Substitutions in a minibinder against a Eubacteriales regulatory protein

The target was a regulatory protein from Eubacteriales, or possibly one domain of it.

Target sequence: MSNDRKNKFVSIGYGNVVNSDRVLAVLSVSGHAAQRRLKIAEEQGKLIDGTCGRKTRAIIVLDQDGCVLTTGLNAQTLTDRLNGENTDDE

Starting binder sequence: MSERERVILAIRELIEQLSPKTARQFRQILDENVDDMTLSELKLMKKNVITHIIQDRRRAAYERFNN

A model of the two together, with the target as the first chain:
């Protein structure tokens, strides 16, 4: 297991992953700006569904302009994973 | 100054080391969301800014070295 791959691809639930090198921010879906970004991404065909039809709890803003990835994980859980809380004892 | 305030200040200073386009993206996110972001989310944003700075520097170094 190589050091380069520790945090590069991070699980966001339901067999989906995100490339951590492409992430700008994680935002709770409850914020006005997060909801606005969701709406715009959907309108532009840049919304990537990571919830498998379940409730969206957080969005992941990617470094590709306008691209947003949804997740059913709450923002805190995902933030901990991406922050390198790599003691994934679970 | 609180740890939260220190992290926010650090993000704003680090953003200035990014390309103008990427800096604008980060600045917009921070300005729009800072009041709703937890300390953990802000620390993640700081890490992401640093990652992008390193990516930019590696790209520049590779081009100079190989071209």

Every structure and outcome described here came from a computed prediction, and none was measured in a laboratory.

1. With F26Y+Q28L, computed binding went down sharply from the starting design, the first incumbent. Binder Tyr26 still lay against target Leu24, and Leu28, like the glutamine before it, only grazed target Arg37. Nearby, binder Asn48 lost its packing on target Val23 and Leu24, and binder His52 its hydrogen bond to target Asp63. Neither substitution could be blamed individually.

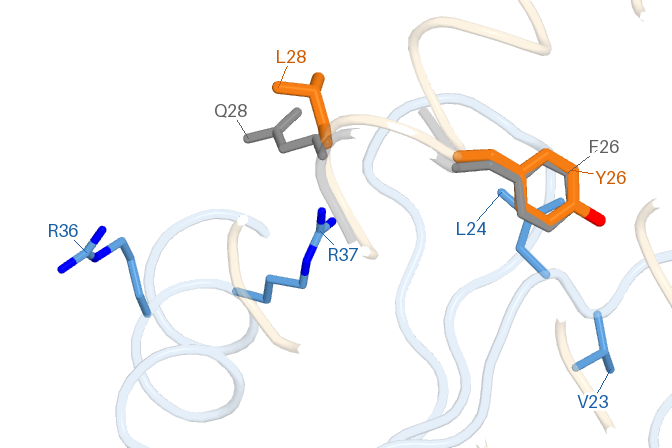
F26Y+Q28L, with old side chains in gray, new ones in orange, and target Val23, Leu24, Arg36 and Arg37 in blue. Throughout, dashed lines are the polar contacts of just the one model drawn; some don't hold up in repeat predictions, and the text doesn't count them.

2. D36P+T51D was predicted to be tolerated, with no real change, and was not kept. Binder Pro36 gave up the aspartate's faint contact with target Gly31. Binder Asp51 formed a salt bridge with target Lys6, whereas threonine had merely brushed target Asp21.

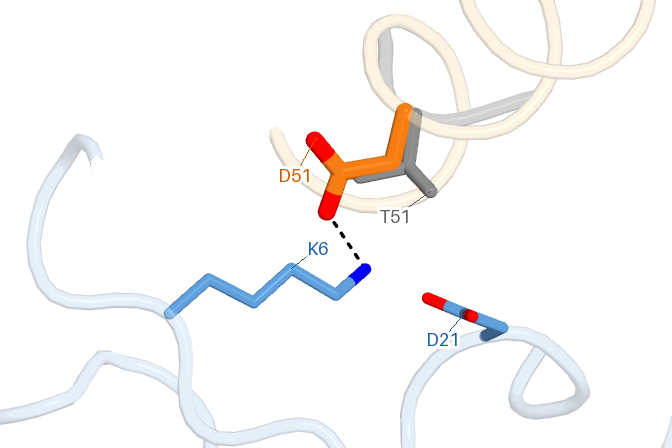
T51D with target Lys6 and Asp21.

3. I29W brought a large predicted loss. Binder Ile29 had nestled against target Leu24, Ala25 and Val61, a hydrophobic patch on the strands. The mutant could not be placed reliably on the target, perhaps because tryptophan was too bulky for that space.

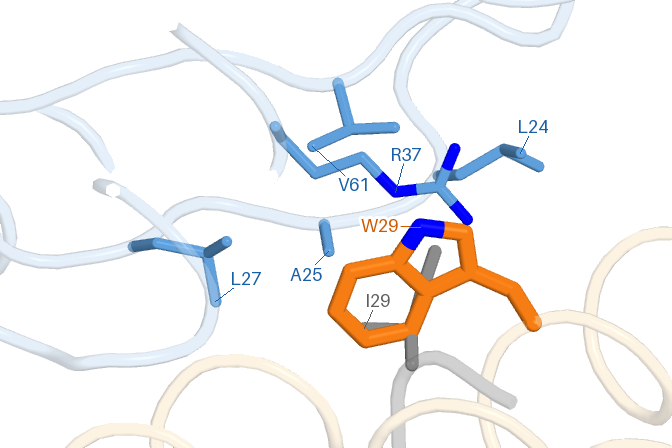
I29W among target Leu24, Ala25, Leu27, Arg37 and Val61.

4. T51D alone was predicted to boost binding, and this mutant became the incumbent. Binder Asp51 held no stable target contact this time. Binder Gln55, one helical turn away, gained a hydrogen bond to target Arg22, while binder Lys47 lost one to the backbone of target Leu82. The benefit may therefore have been indirect, and D36P had probably offset it in mutant 2.

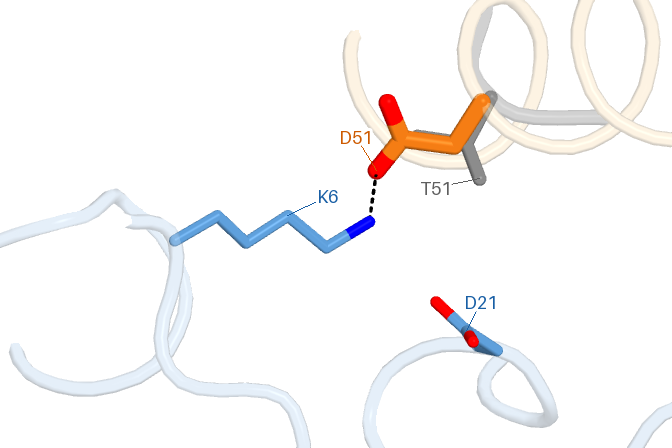
T51D shown with target Lys6 and Asp21.

5. E41M+H52R left predicted affinity about level, so the incumbent stayed. Binder residue 41 shifted its packing from target Thr79 to Ala75, and binder Arg52 replaced the histidine's hydrogen bond to target Asp63 with a salt bridge. Possibly balancing that new charge pair, binder Asn48 lost its packing and binder Gln55 its hydrogen bond to the backbone of target Asp21.

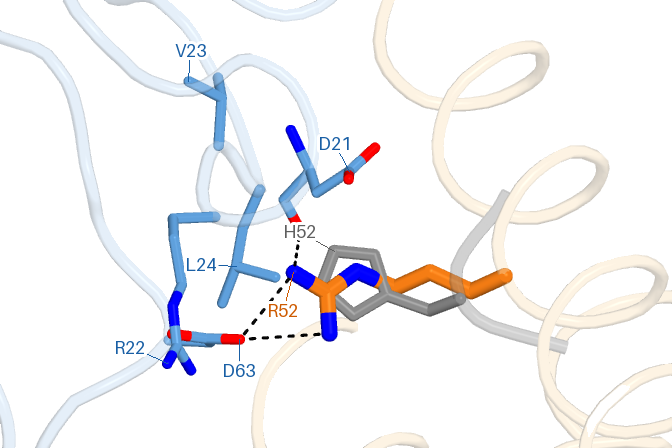
H52R with target Asp21, Leu24 and Asp63.

6. F26H was predicted to be severely damaging. Binder Phe26 had rested on target Leu24, and with histidine no dependable arrangement of the complex emerged. A smaller, more polar ring was probably a poor partner for leucine.

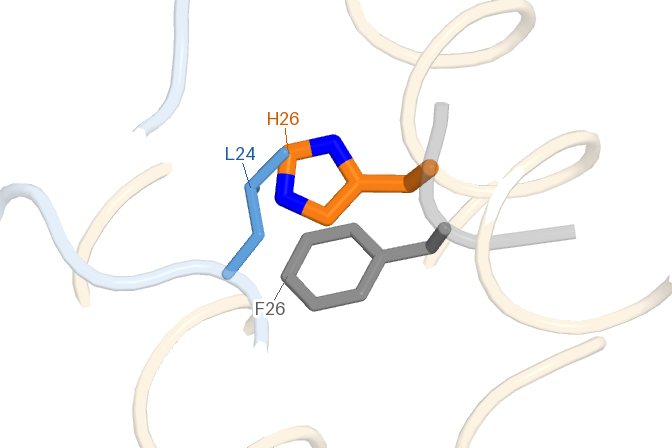
F26H beside target Leu24.

7. For L44V, predicted affinity was far lower. Binder Leu44 had reached target Val26, Thr79, Leu82 and Asn83, spanning a strand and a helix. Valine retained only Thr79, apparently being too short to fill the site, and new packing of binder Asn33 on target Ala33 did not compensate.

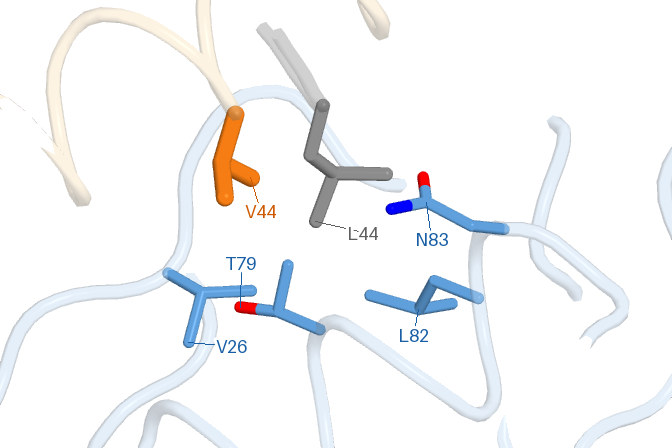
L44V among target Val26, Thr79, Leu82 and Asn83.

8. H52R+R59E was predicted to diminish binding. Binder Arg52 again formed a salt bridge with target Asp63, and binder Asn48 and Gln55 lost the same contacts as in mutant 5. Binder residue 59 had no lasting target contact in either form, although an effect of its charge reversal could not be excluded.

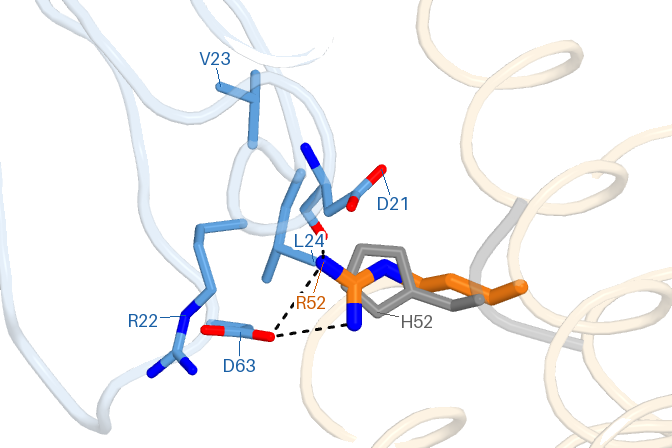
H52R near target Asp21, Val23, Leu24 and Asp63.

9. After S40Q, computed binding was essentially unchanged, and the serine stayed. Both side chains only skimmed the target around Thr79 and Asn83, so extra length seemed to offer little. Binder Gln25 picked up packing on target Asp63 without evident benefit.

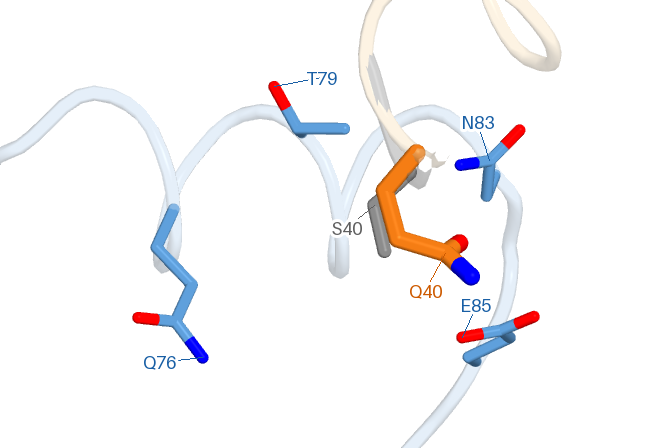
S40Q with target Gln76, Thr79, Asn83 and Glu85.

10. M45F+H52R gave a large predicted loss. Binder Phe45 pressed on target Ala25, which methionine had scarcely reached, but binder Ile29 lost its packing there. Binder Asn48 also lost its packing, and Arg52 kept none of the histidine's hydrogen bonds to the target. The ring may have crowded its neighbours, though it was never tried alone.

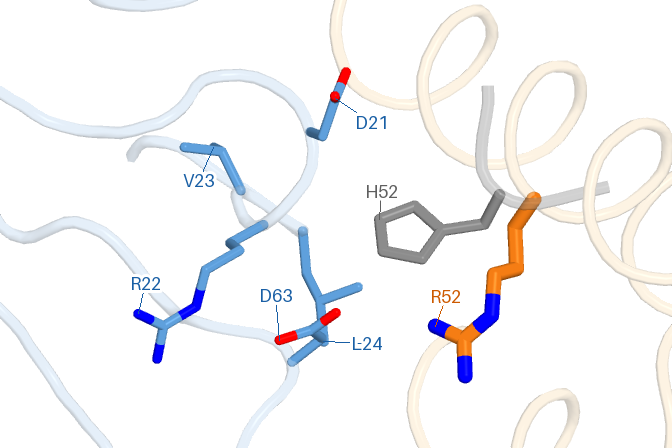
H52R alongside target Asp21, Leu24 and Asp63.

11. L44R sent computed binding down steeply, leaving no trustworthy model of the complex. Arginine would have brought a long, charged side chain to the site beside target Val26 and Leu82. Together with L44V, this suggested that both reach and hydrophobicity mattered there.

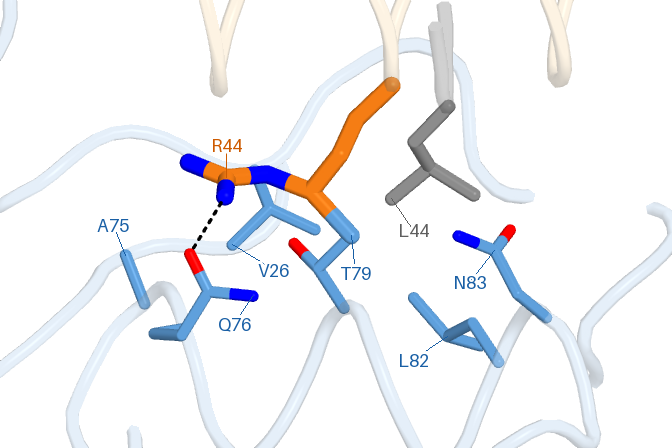
L44R with target Val26, Thr79, Leu82 and Asn83.

12. I29V+E41M was predicted to be advantageous, and both substitutions joined T51D in the incumbent. The smaller binder Val29 only grazed the patch that isoleucine had covered, while binder Met41 lay against target Ala75 as well as Thr79. Binder Ser40 gained a hydrogen bond to target Gln76, and binder Gln25 lost its packing on target Leu24. Methionine plausibly suited the methyl groups of alanine and threonine better than glutamate had, but neither substitution was tested alone.

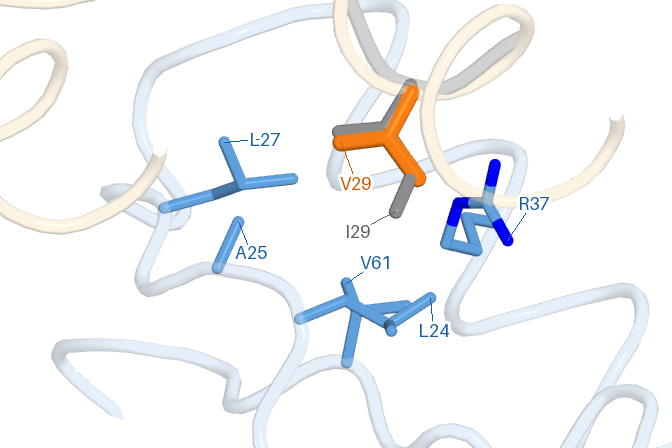
I29V among target Leu24, Ala25, Leu27, Arg37 and Val61.

13. M45L made little difference to predicted affinity and was not carried forward. Leucine, like methionine, sat just within reach of target Leu24 and Ala25. Binder Gln25 regained its packing on target Leu24, while binder Met37 and Asn48 lost theirs on target Leu27 and Val23, respectively.

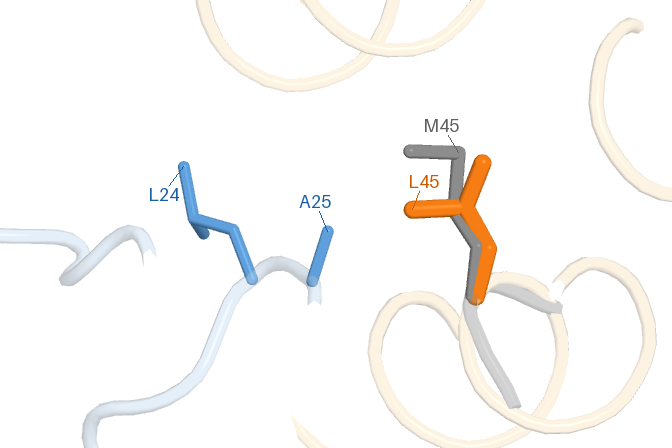
M45L beside target Leu24 and Ala25.

14. Under F26I, predicted affinity was lower. Binder Ile26 still contacted target Leu24, but binder Gln55 lost its hydrogen bond to target Arg22, even as binder Lys47 recovered one to the backbone of target Leu82. Isoleucine preserved the nonpolar character but perhaps could not match the fit of a flat ring.

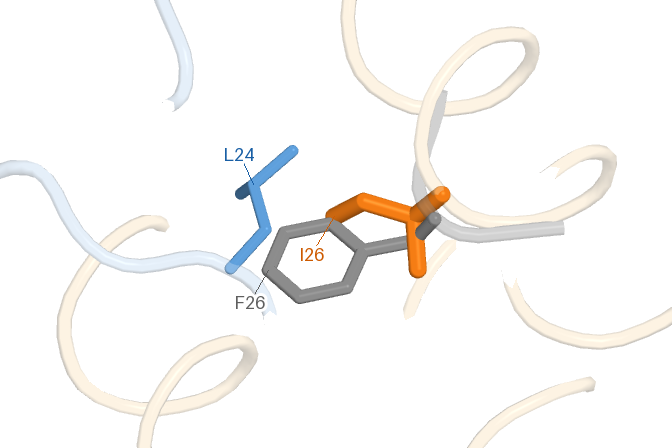
F26I next to target Leu24.

15. E32Y+M41V was predicted to be highly damaging, and the binder's placement became uncertain. Binder Glu32 had formed a salt bridge with target Arg37, and binder Met41 had covered target Ala75 and Thr79. Removing the charge, shortening the nonpolar side chain, or both could have been responsible.

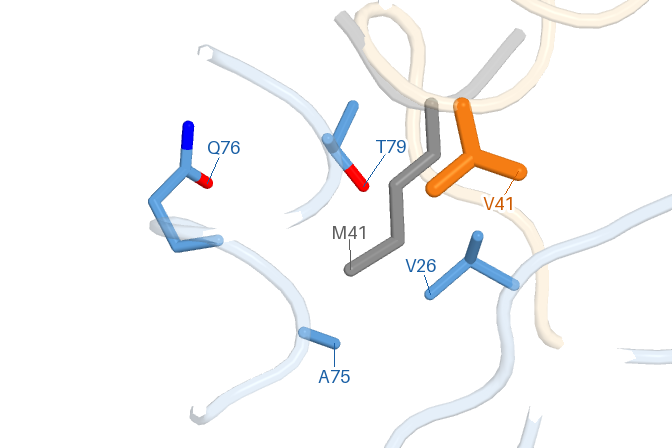
M41V with target Val26, Ala75, Gln76 and Thr79.

16. Q28K was predicted to be tolerated, without a gain, so the incumbent remained. Binder Lys28, like glutamine, made only glancing contact with target Arg37, which may explain why the like charges carried no apparent cost.

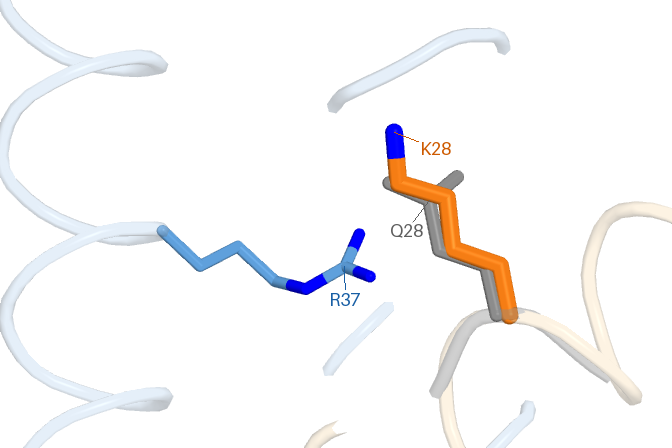
Q28K beside target Arg37.

The best design overall was mutant 12, carrying I29V+E41M+T51D. Its interface was modelled with confidence, and its predicted affinity was far higher than that of the starting design.

Final binder sequence: MSERERVILAIRELIEQLSPKTARQFRQVLDENVDDMTLSMLKLMKKNVIDHIIQDRRRAAYERFNN

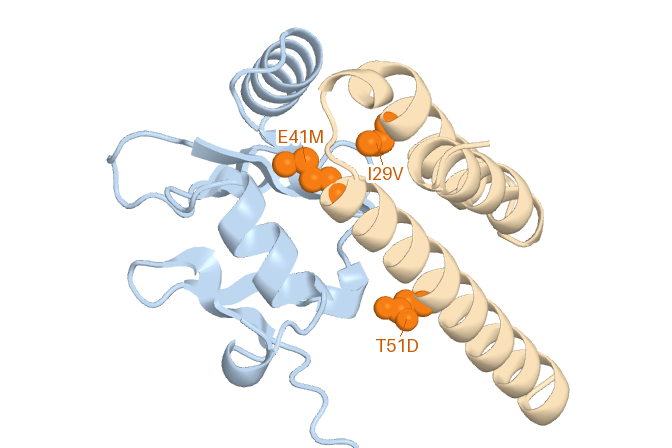
The final complex, with the target in pale blue, the binder in pale orange and the side chains of I29V+E41M+T51D as orange spheres.

Against this target, the predictions favored a closely fitted hydrophobic core. Binder position 26 did best with phenylalanine against target Leu24, and position 44 with leucine against target Val26, Thr79, Leu82 and Asn83. Binder Met41, over target Ala75 and Thr79, was favored in combination with a compact valine at position 29, while binder Asn33 and Met37 covered target Leu27.

Polar side chains completed the favored interface. Binder Glu32 paired with target Arg37, and binder Ser40 hydrogen-bonded to target Gln76 and Asn83. Binder Asn48, His52 and Gln55 bonded to the target backbone at Asp21, Val23 and Leu24, and to target Arg22 and Asp63. Aspartate was preferred at binder position 51 despite lacking a stable contact of its own.

The predictions argued against great bulk at binder position 29, a shorter or charged side chain at 44, and histidine or isoleucine at 26. No mutant with binder Arg52 gave a predicted gain, and each lost the packing of binder Asn48, so a new salt bridge had to be weighed against the contacts that disappeared around it.